Student: The target is an O-methyltransferase family protein from Ureaplasma diversum.

Its sequence: MIKNQLLNQQLELAKSKSEADSIPKLRDSSAQYIANMINSKQYQSYLEIGTAYGFSCLYMATFCSSLKVIYSLEKDLEKHLVAKSFCDQFDWIKLINISCFDYRSEYKFDVILVDGPKSKQIDLVDQYLNYLNRDGLMIIDNIYLKKISSLTKLTKNQQKLLNANQALVDYLKTNIAINVEFVDLDDGLALITFK

The starting minibinder: MTAEEALERVDDIIDEYDLDDDEYDFFMDLSFGLTDKIYDKMTGEGENEEEIRKRLRRSRRFVEKLDDDDLDEYIHENREEVEELLEALE

The two are predicted to dock like this:
């Protein structure tokens, strides 16, 4: 009882602080969808790229009782320290202030949430597949870029962004080691498993 | 300046200057906000109005933090232009 109350209190504080400081966070509907998948498979380990203020890692800790360890990476020291203020009391939540490109894990994870610049996400997938358990799930948020693709006129950099995202989608579809499923929820999710 | 003109200028800045990571993120965030504003204008709906406001607040806080310590940053050296771009997002 006390543990679930403390988690929920910190989750609401992280959400409120993220809104007050205008820090991006995973949409609630995407977070719920991911949590439902974790619960259906009874996954035990979770890694995310991009702690921000800790909303998503606290969400999974609160609603996914099967998780025994949560790793969350954040390169920005100020964001990392804010997330620590909410998360440090929970010893199975491991916040690491590091760039995801410098991180090296000796452990594998059941679930990996990938974020980062679209131009770098193929490299992140290649790197972090090495950290995914055989029956695990890798997730990429915002796979559709819906607003940019809807514009009648694109700038040069918007076209580069769409091209990089298309290259990522093509890479996921043609990689012989993986299966990919695309979910039309919010800004789009890619769900990646090993064949 | 219109949102469309501001977006083209932000694009030029990203392409023409050797921005550090924080300035790159600032201009990318501004690009996303301007995209939202153009999208809302196209649809005739204000569905992104709250997100645009959040981006503007974040962008203004970033500029305020640069005043004392970041003499070589593009934003510090070009504050009038940056303010015009932020006003286009309003």

Tutor: All structures and outcomes here are computed predictions, and none has been confirmed by experiment.

Student: What happens with D11Y and R61Y, in the binder's first and third helices?

Tutor: Predicted affinity is far lower than for the starting design, our baseline. Binder D11 hydrogen-bonds to target T155 and N157, while binder R61 forms a salt bridge with target D21 and bonds to its backbone. Tyrosines remove both charges, and the candidate has no reliable binding pose. Either change could be responsible.

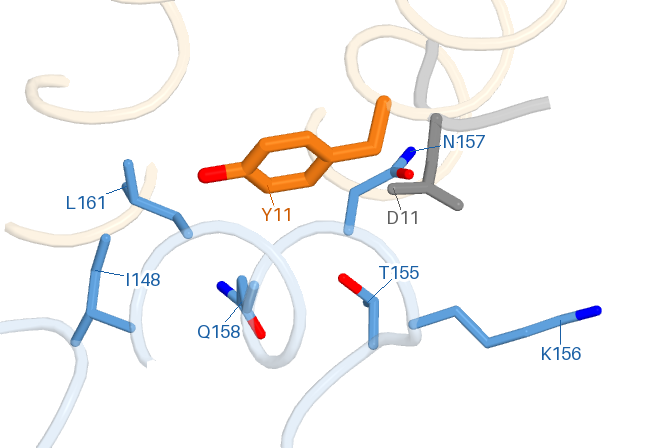
D11Y near target T155, K156 and N157, with the old side chain gray, the new one orange and target residues blue. Dashes in these pictures mark polar contacts in a single prediction; the discussion ignores those that don't recur across predictions.

Student: How about L7F with E8R, both in the first helix?

Tutor: This pair gives much lower predicted affinity. Binder L7 and E8 both rest against target T155, in a loop. A larger ring or a reversed charge might disturb that fit, but without a dependable pose the new contacts are unknown.

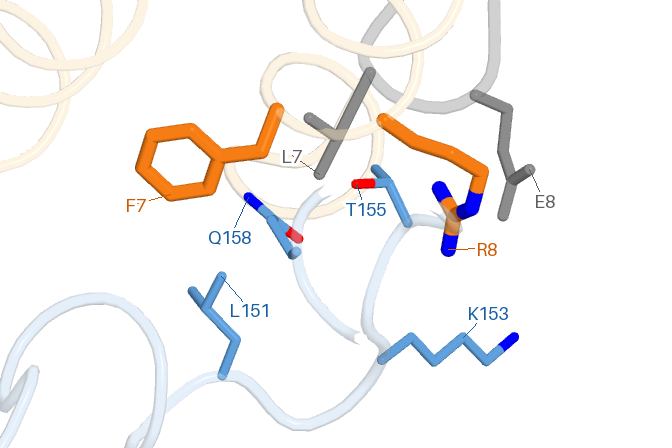
L7F and E8R beside target L151, K153 and T155.

Student: What does D11E do alone?

Tutor: Predicted affinity is again far lower, and the binder's placement becomes uncertain. Glutamate keeps the charge but adds a carbon to the side chain. Charge is therefore not enough, and the hydrogen bonds to target T155 and N157 probably depend on reach.

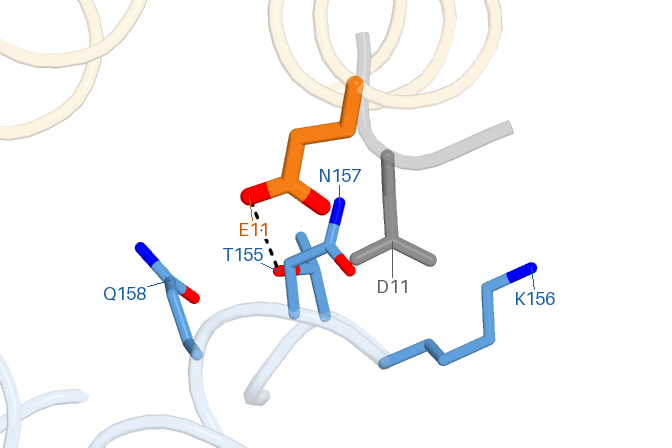
D11E with target T155 through Q158.

Student: And E8N together with D15K?

Tutor: They leave predicted affinity far below the baseline, with no clear pose. Binder D15, in the first helix, forms salt bridges with target K156 and K160, so lysine there plausibly turns attraction into repulsion. Altering binder E8 beside target T155 may also contribute.

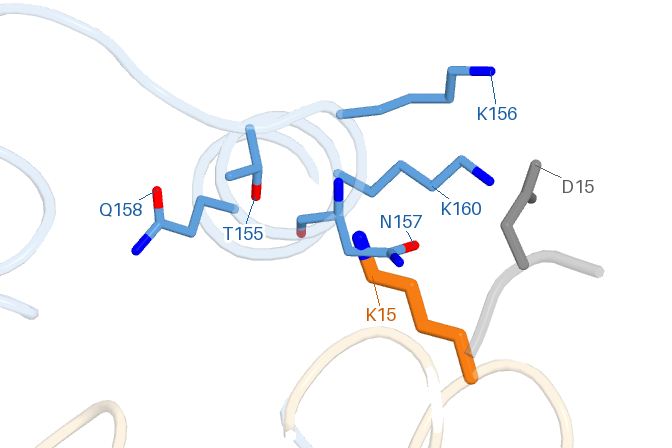
D15K overlaid on the baseline pose, near target K156 and K160.

Student: What comes of pairing D11N with M42L, in the second helix?

Tutor: Much lower predicted affinity, and no trustworthy placement. Asparagine is about the size of aspartate, but it is neutral and turns a hydrogen-bond acceptor into a donor. Binder M42 lies against target L151, where branched leucine may fit differently. The two effects cannot be separated.

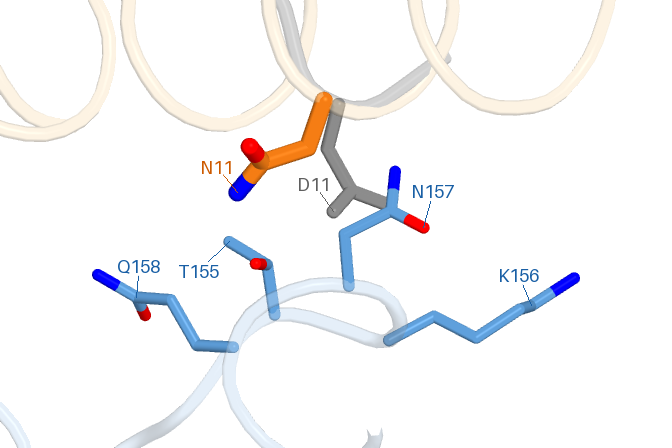
D11N overlaid on the baseline pose, beside target T155 and N157.

Student: How does D11L fare?

Tutor: Its predicted affinity is far lower, with the pose unresolved. Leucine's side chain cannot hydrogen-bond, so it likely leaves the polar groups of target T155 and N157 without a partner.

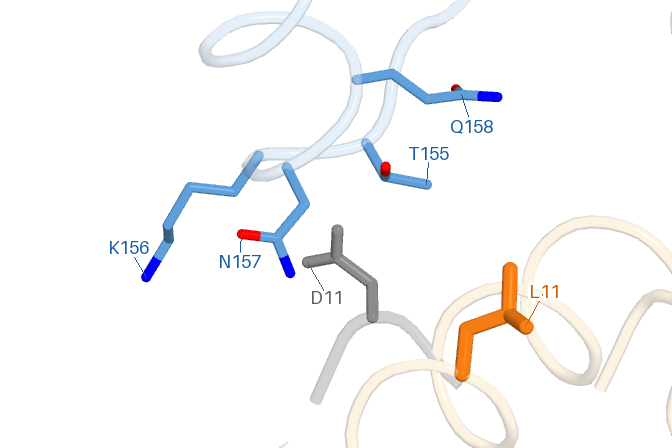
D11L placed on the baseline pose, with target T155 through Q158.

Student: What about I14H and D15L, neighbors in the first helix?

Tutor: Predicted affinity is sharply lower. Binder I14 only grazes target N157, whereas binder D15 pairs with target K156 and K160, which leucine cannot do. Losing that charge is a reasonable suspect, but no reliable pose emerges, and the histidine could matter too.

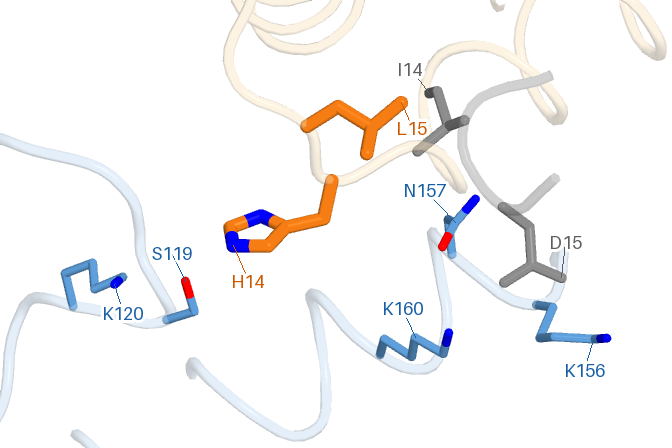
I14H and D15L placed on the baseline pose, near target K156, N157 and K160.

Student: Suppose I14A comes with D36W, in the second helix?

Tutor: That candidate has far lower predicted affinity and no settled pose. Binder D36 makes a salt bridge with target K147, and tryptophan replaces its charge with a bulky ring. Alanine also trims the side chain near target N157, so the cause is ambiguous.

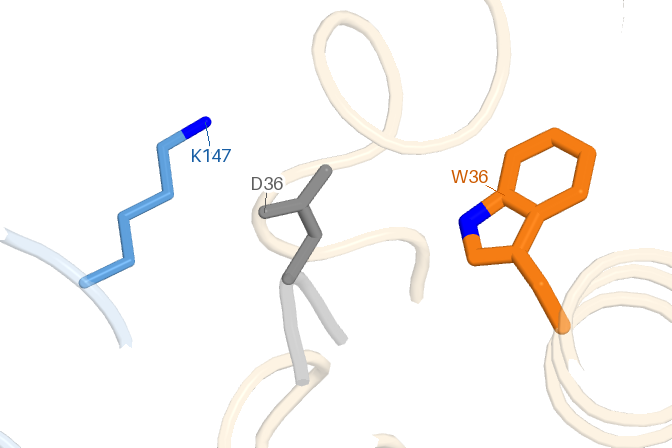
D36W overlaid on the baseline pose, next to target K147.

Student: What follows from L34F in the second helix and N48D in the third?

Tutor: Predicted affinity is higher, and both changes enter the baseline. Binder N48 hydrogen-bonds to target K147, and D48 turns that into a salt bridge with almost the same shape. Neither leucine nor phenylalanine at binder position 34 keeps steady contact with the target. The charge pair is the likelier explanation, though an indirect effect of F34 remains possible.

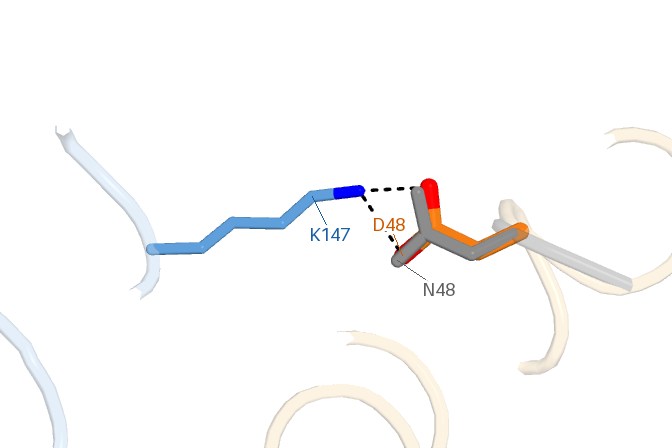
N48D beside target K147.

Student: How does L7Y compare with that baseline?

Tutor: It comes out far lower in predicted affinity, with no dependable placement. Binder L7 sits against target T155. Together with the earlier candidate containing phenylalanine, this suggests that an aromatic ring fits poorly beside that loop.

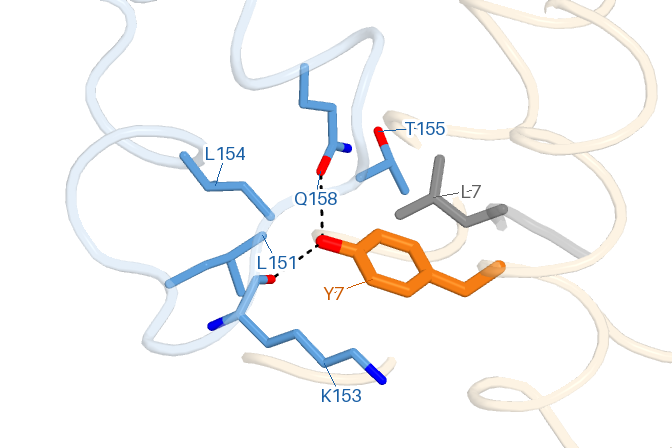
L7Y near target K153, L154 and T155.

Student: And I14R alone?

Tutor: Predicted affinity is much lower. In this baseline, binder I14 rests on target N157. Arginine would bring a long, positive side chain near target K156 and K160, which may repel it, although the pose is too uncertain to show that.

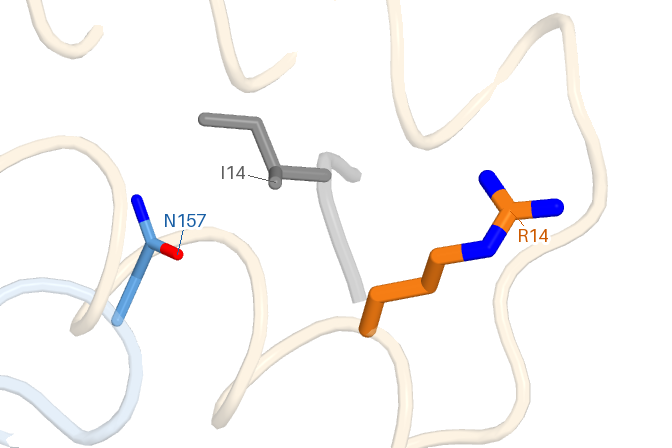
I14R placed on the baseline pose, beside target N157.

Student: What does D11Y do without R61Y?

Tutor: Far lower predicted affinity results, again without a reliable pose. Binder D11 here bonds to target T155 and the backbone of N157, and tyrosine is probably too large to take its place. On this baseline, that change alone is enough for the loss.

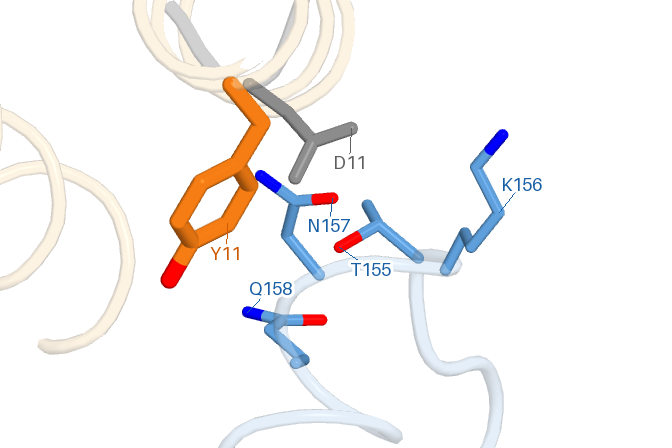
D11Y among target T155, K156, N157 and Q158.

Student: What about M28Q, in the second helix?

Tutor: Predicted affinity is far higher, so Q28 joins the baseline. Methionine only brushes target N157, while glutamine, of similar length, offers an amide that hydrogen-bonds to it. Binder D11 also trades its bond to the backbone of target N157 for one to the side chain. Better pairing of that asparagine likely explains the gain.

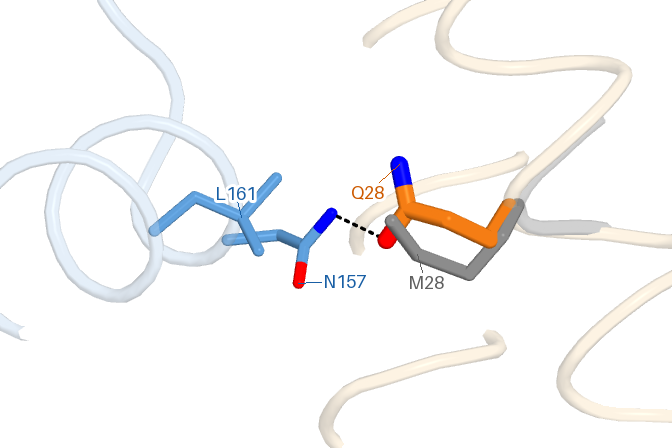
M28Q with target N157 and L161.

Student: How do L7A and D11S fare together?

Tutor: They give higher predicted affinity, and both are carried forward. Binder A7 hardly reaches target T155, but binder E8 now settles against it. Binder S11 still touches T155 and exchanges the aspartate's hydrogen bonds for bonds to the backbone of target K156 and N157. Binder S31 also gains a hydrogen bond to N157. Smaller side chains may let this stretch seat better, though neither change can be credited alone.

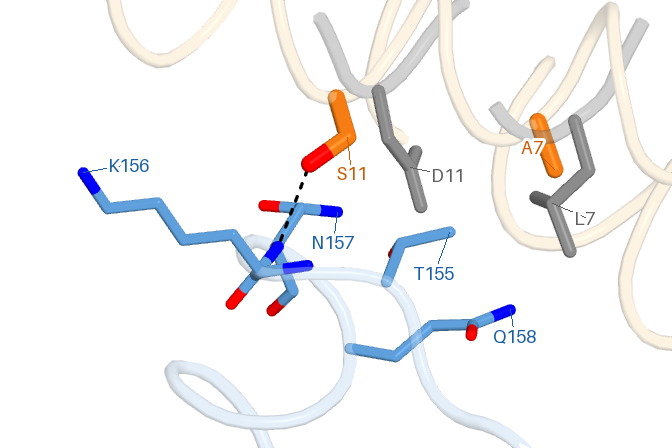
L7A and D11S beside target T155 through Q158.

Student: What happens with E8H and R58D, the latter in the third helix?

Tutor: Predicted affinity is far lower. Binder H8 keeps the contact with target T155. Binder R58, however, bonds to the backbone of target S22 and leans on P24, while the short aspartate scarcely reaches target D21 and S22. Binder R61 also loses its backbone bond and packing with D21, and binder F32 loses target I148. This points toward R58D, without isolating it.

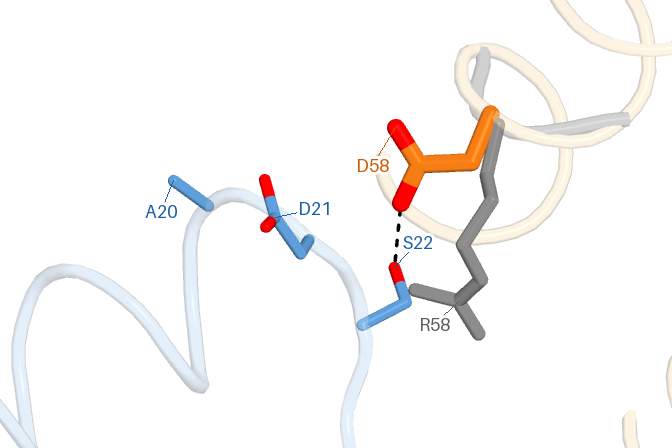
R58D near target A20, D21 and S22, with the old binder overlaid on the new pose.

Student: And S31R in the second helix with K54E in the third?

Tutor: The pair has much lower predicted affinity and no credible pose. Binder S31 hydrogen-bonds to target N157, where arginine may be too large. Binder K54 touches target S22, and glutamate there might be repelled by neighboring target D21. Either could account for the loss.

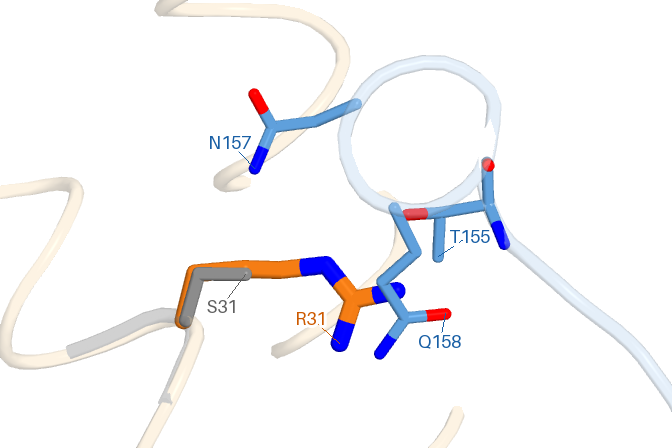
S31R overlaid on the baseline pose, near target T155, N157 and Q158.

Student: What is the result of E8K with S11T?

Tutor: Predicted affinity ends up far lower, and the placement is uncertain. Threonine retains the hydroxyl of binder S11, but its extra methyl could crowd the backbone of target K156 and N157. E8K also reverses a charge beside target T155, in a lysine-rich stretch, so threonine cannot take all the blame with any certainty.

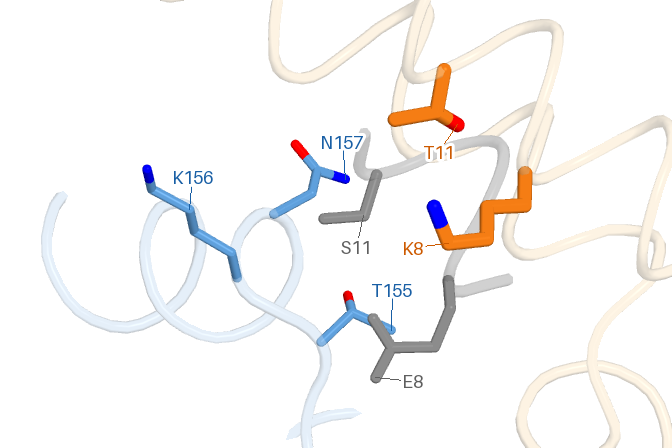
E8K and S11T placed on the baseline pose, with target T155, K156 and N157.

Student: What about S31T by itself?

Tutor: It makes predicted affinity far lower, leaving no reliable pose. Threonine could in principle keep the serine's hydrogen bond to target N157. Its branch may crowd the site or turn the hydroxyl away, but there are no new contacts to confirm that.

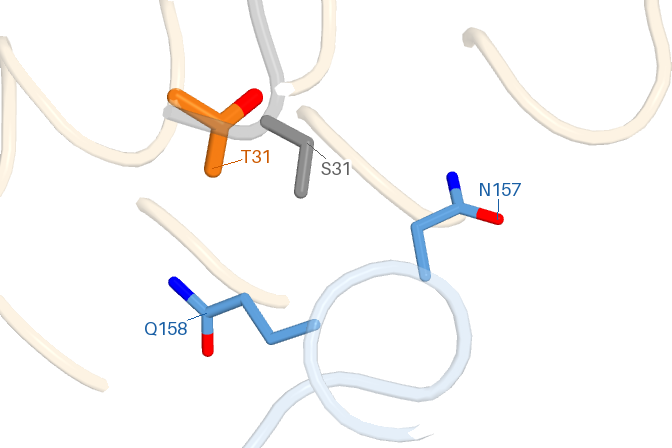
S31T next to target N157 and Q158.

Student: Which design comes out best overall?

Tutor: The one carrying L7A, D11S, M28Q, L34F and N48D. Its predicted affinity is far higher than the starting design's, and its interface is modelled with confidence.

Its sequence: MTAEEAAERVSDIIDEYDLDDDEYDFFQDLSFGFTDKIYDKMTGEGEDEEEIRKRLRRSRRFVEKLDDDDLDEYIHENREEVEELLEALE

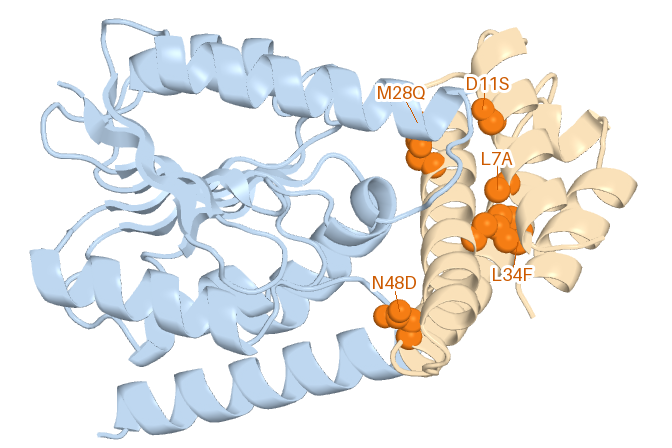
The whole final complex, with the target pale blue, the binder pale orange and side chains that differ from the start as orange spheres.

Student: So what does this target want from a binder?

Tutor: The predictions favor closely fitted polar groups around target T155 to N157. On the binder, that means serine at 11 for the target backbone, with glutamine at 28 and serine at 31 for N157. Glutamine has the clearest support, since its gain comes from a single change. A small alanine at 7 accompanies them, with binder E8 against target T155.

They also favor acids facing the target's lysines: binder D15 for K156 and K160, binder D36 and D48 for K147, and binder D25 for K75. Binder F32, T35, I38, Y39 and M42 supply largely nonpolar packing across target K147, I148, S150, L151 and L161. The binder's long, basic K54, R57, R58 and R61 meet target D21, S22 and P24. Several of these positions are never varied, so their roles rest on modelled contacts alone.

On the binder, the predictions argue against tyrosine at 7, glutamate, leucine or tyrosine at 11, arginine at 14 and threonine at 31. Paired changes also suggest, less firmly, keeping the charges at 15, 36 and 58. Near target N157, even one added carbon can make predicted affinity far lower.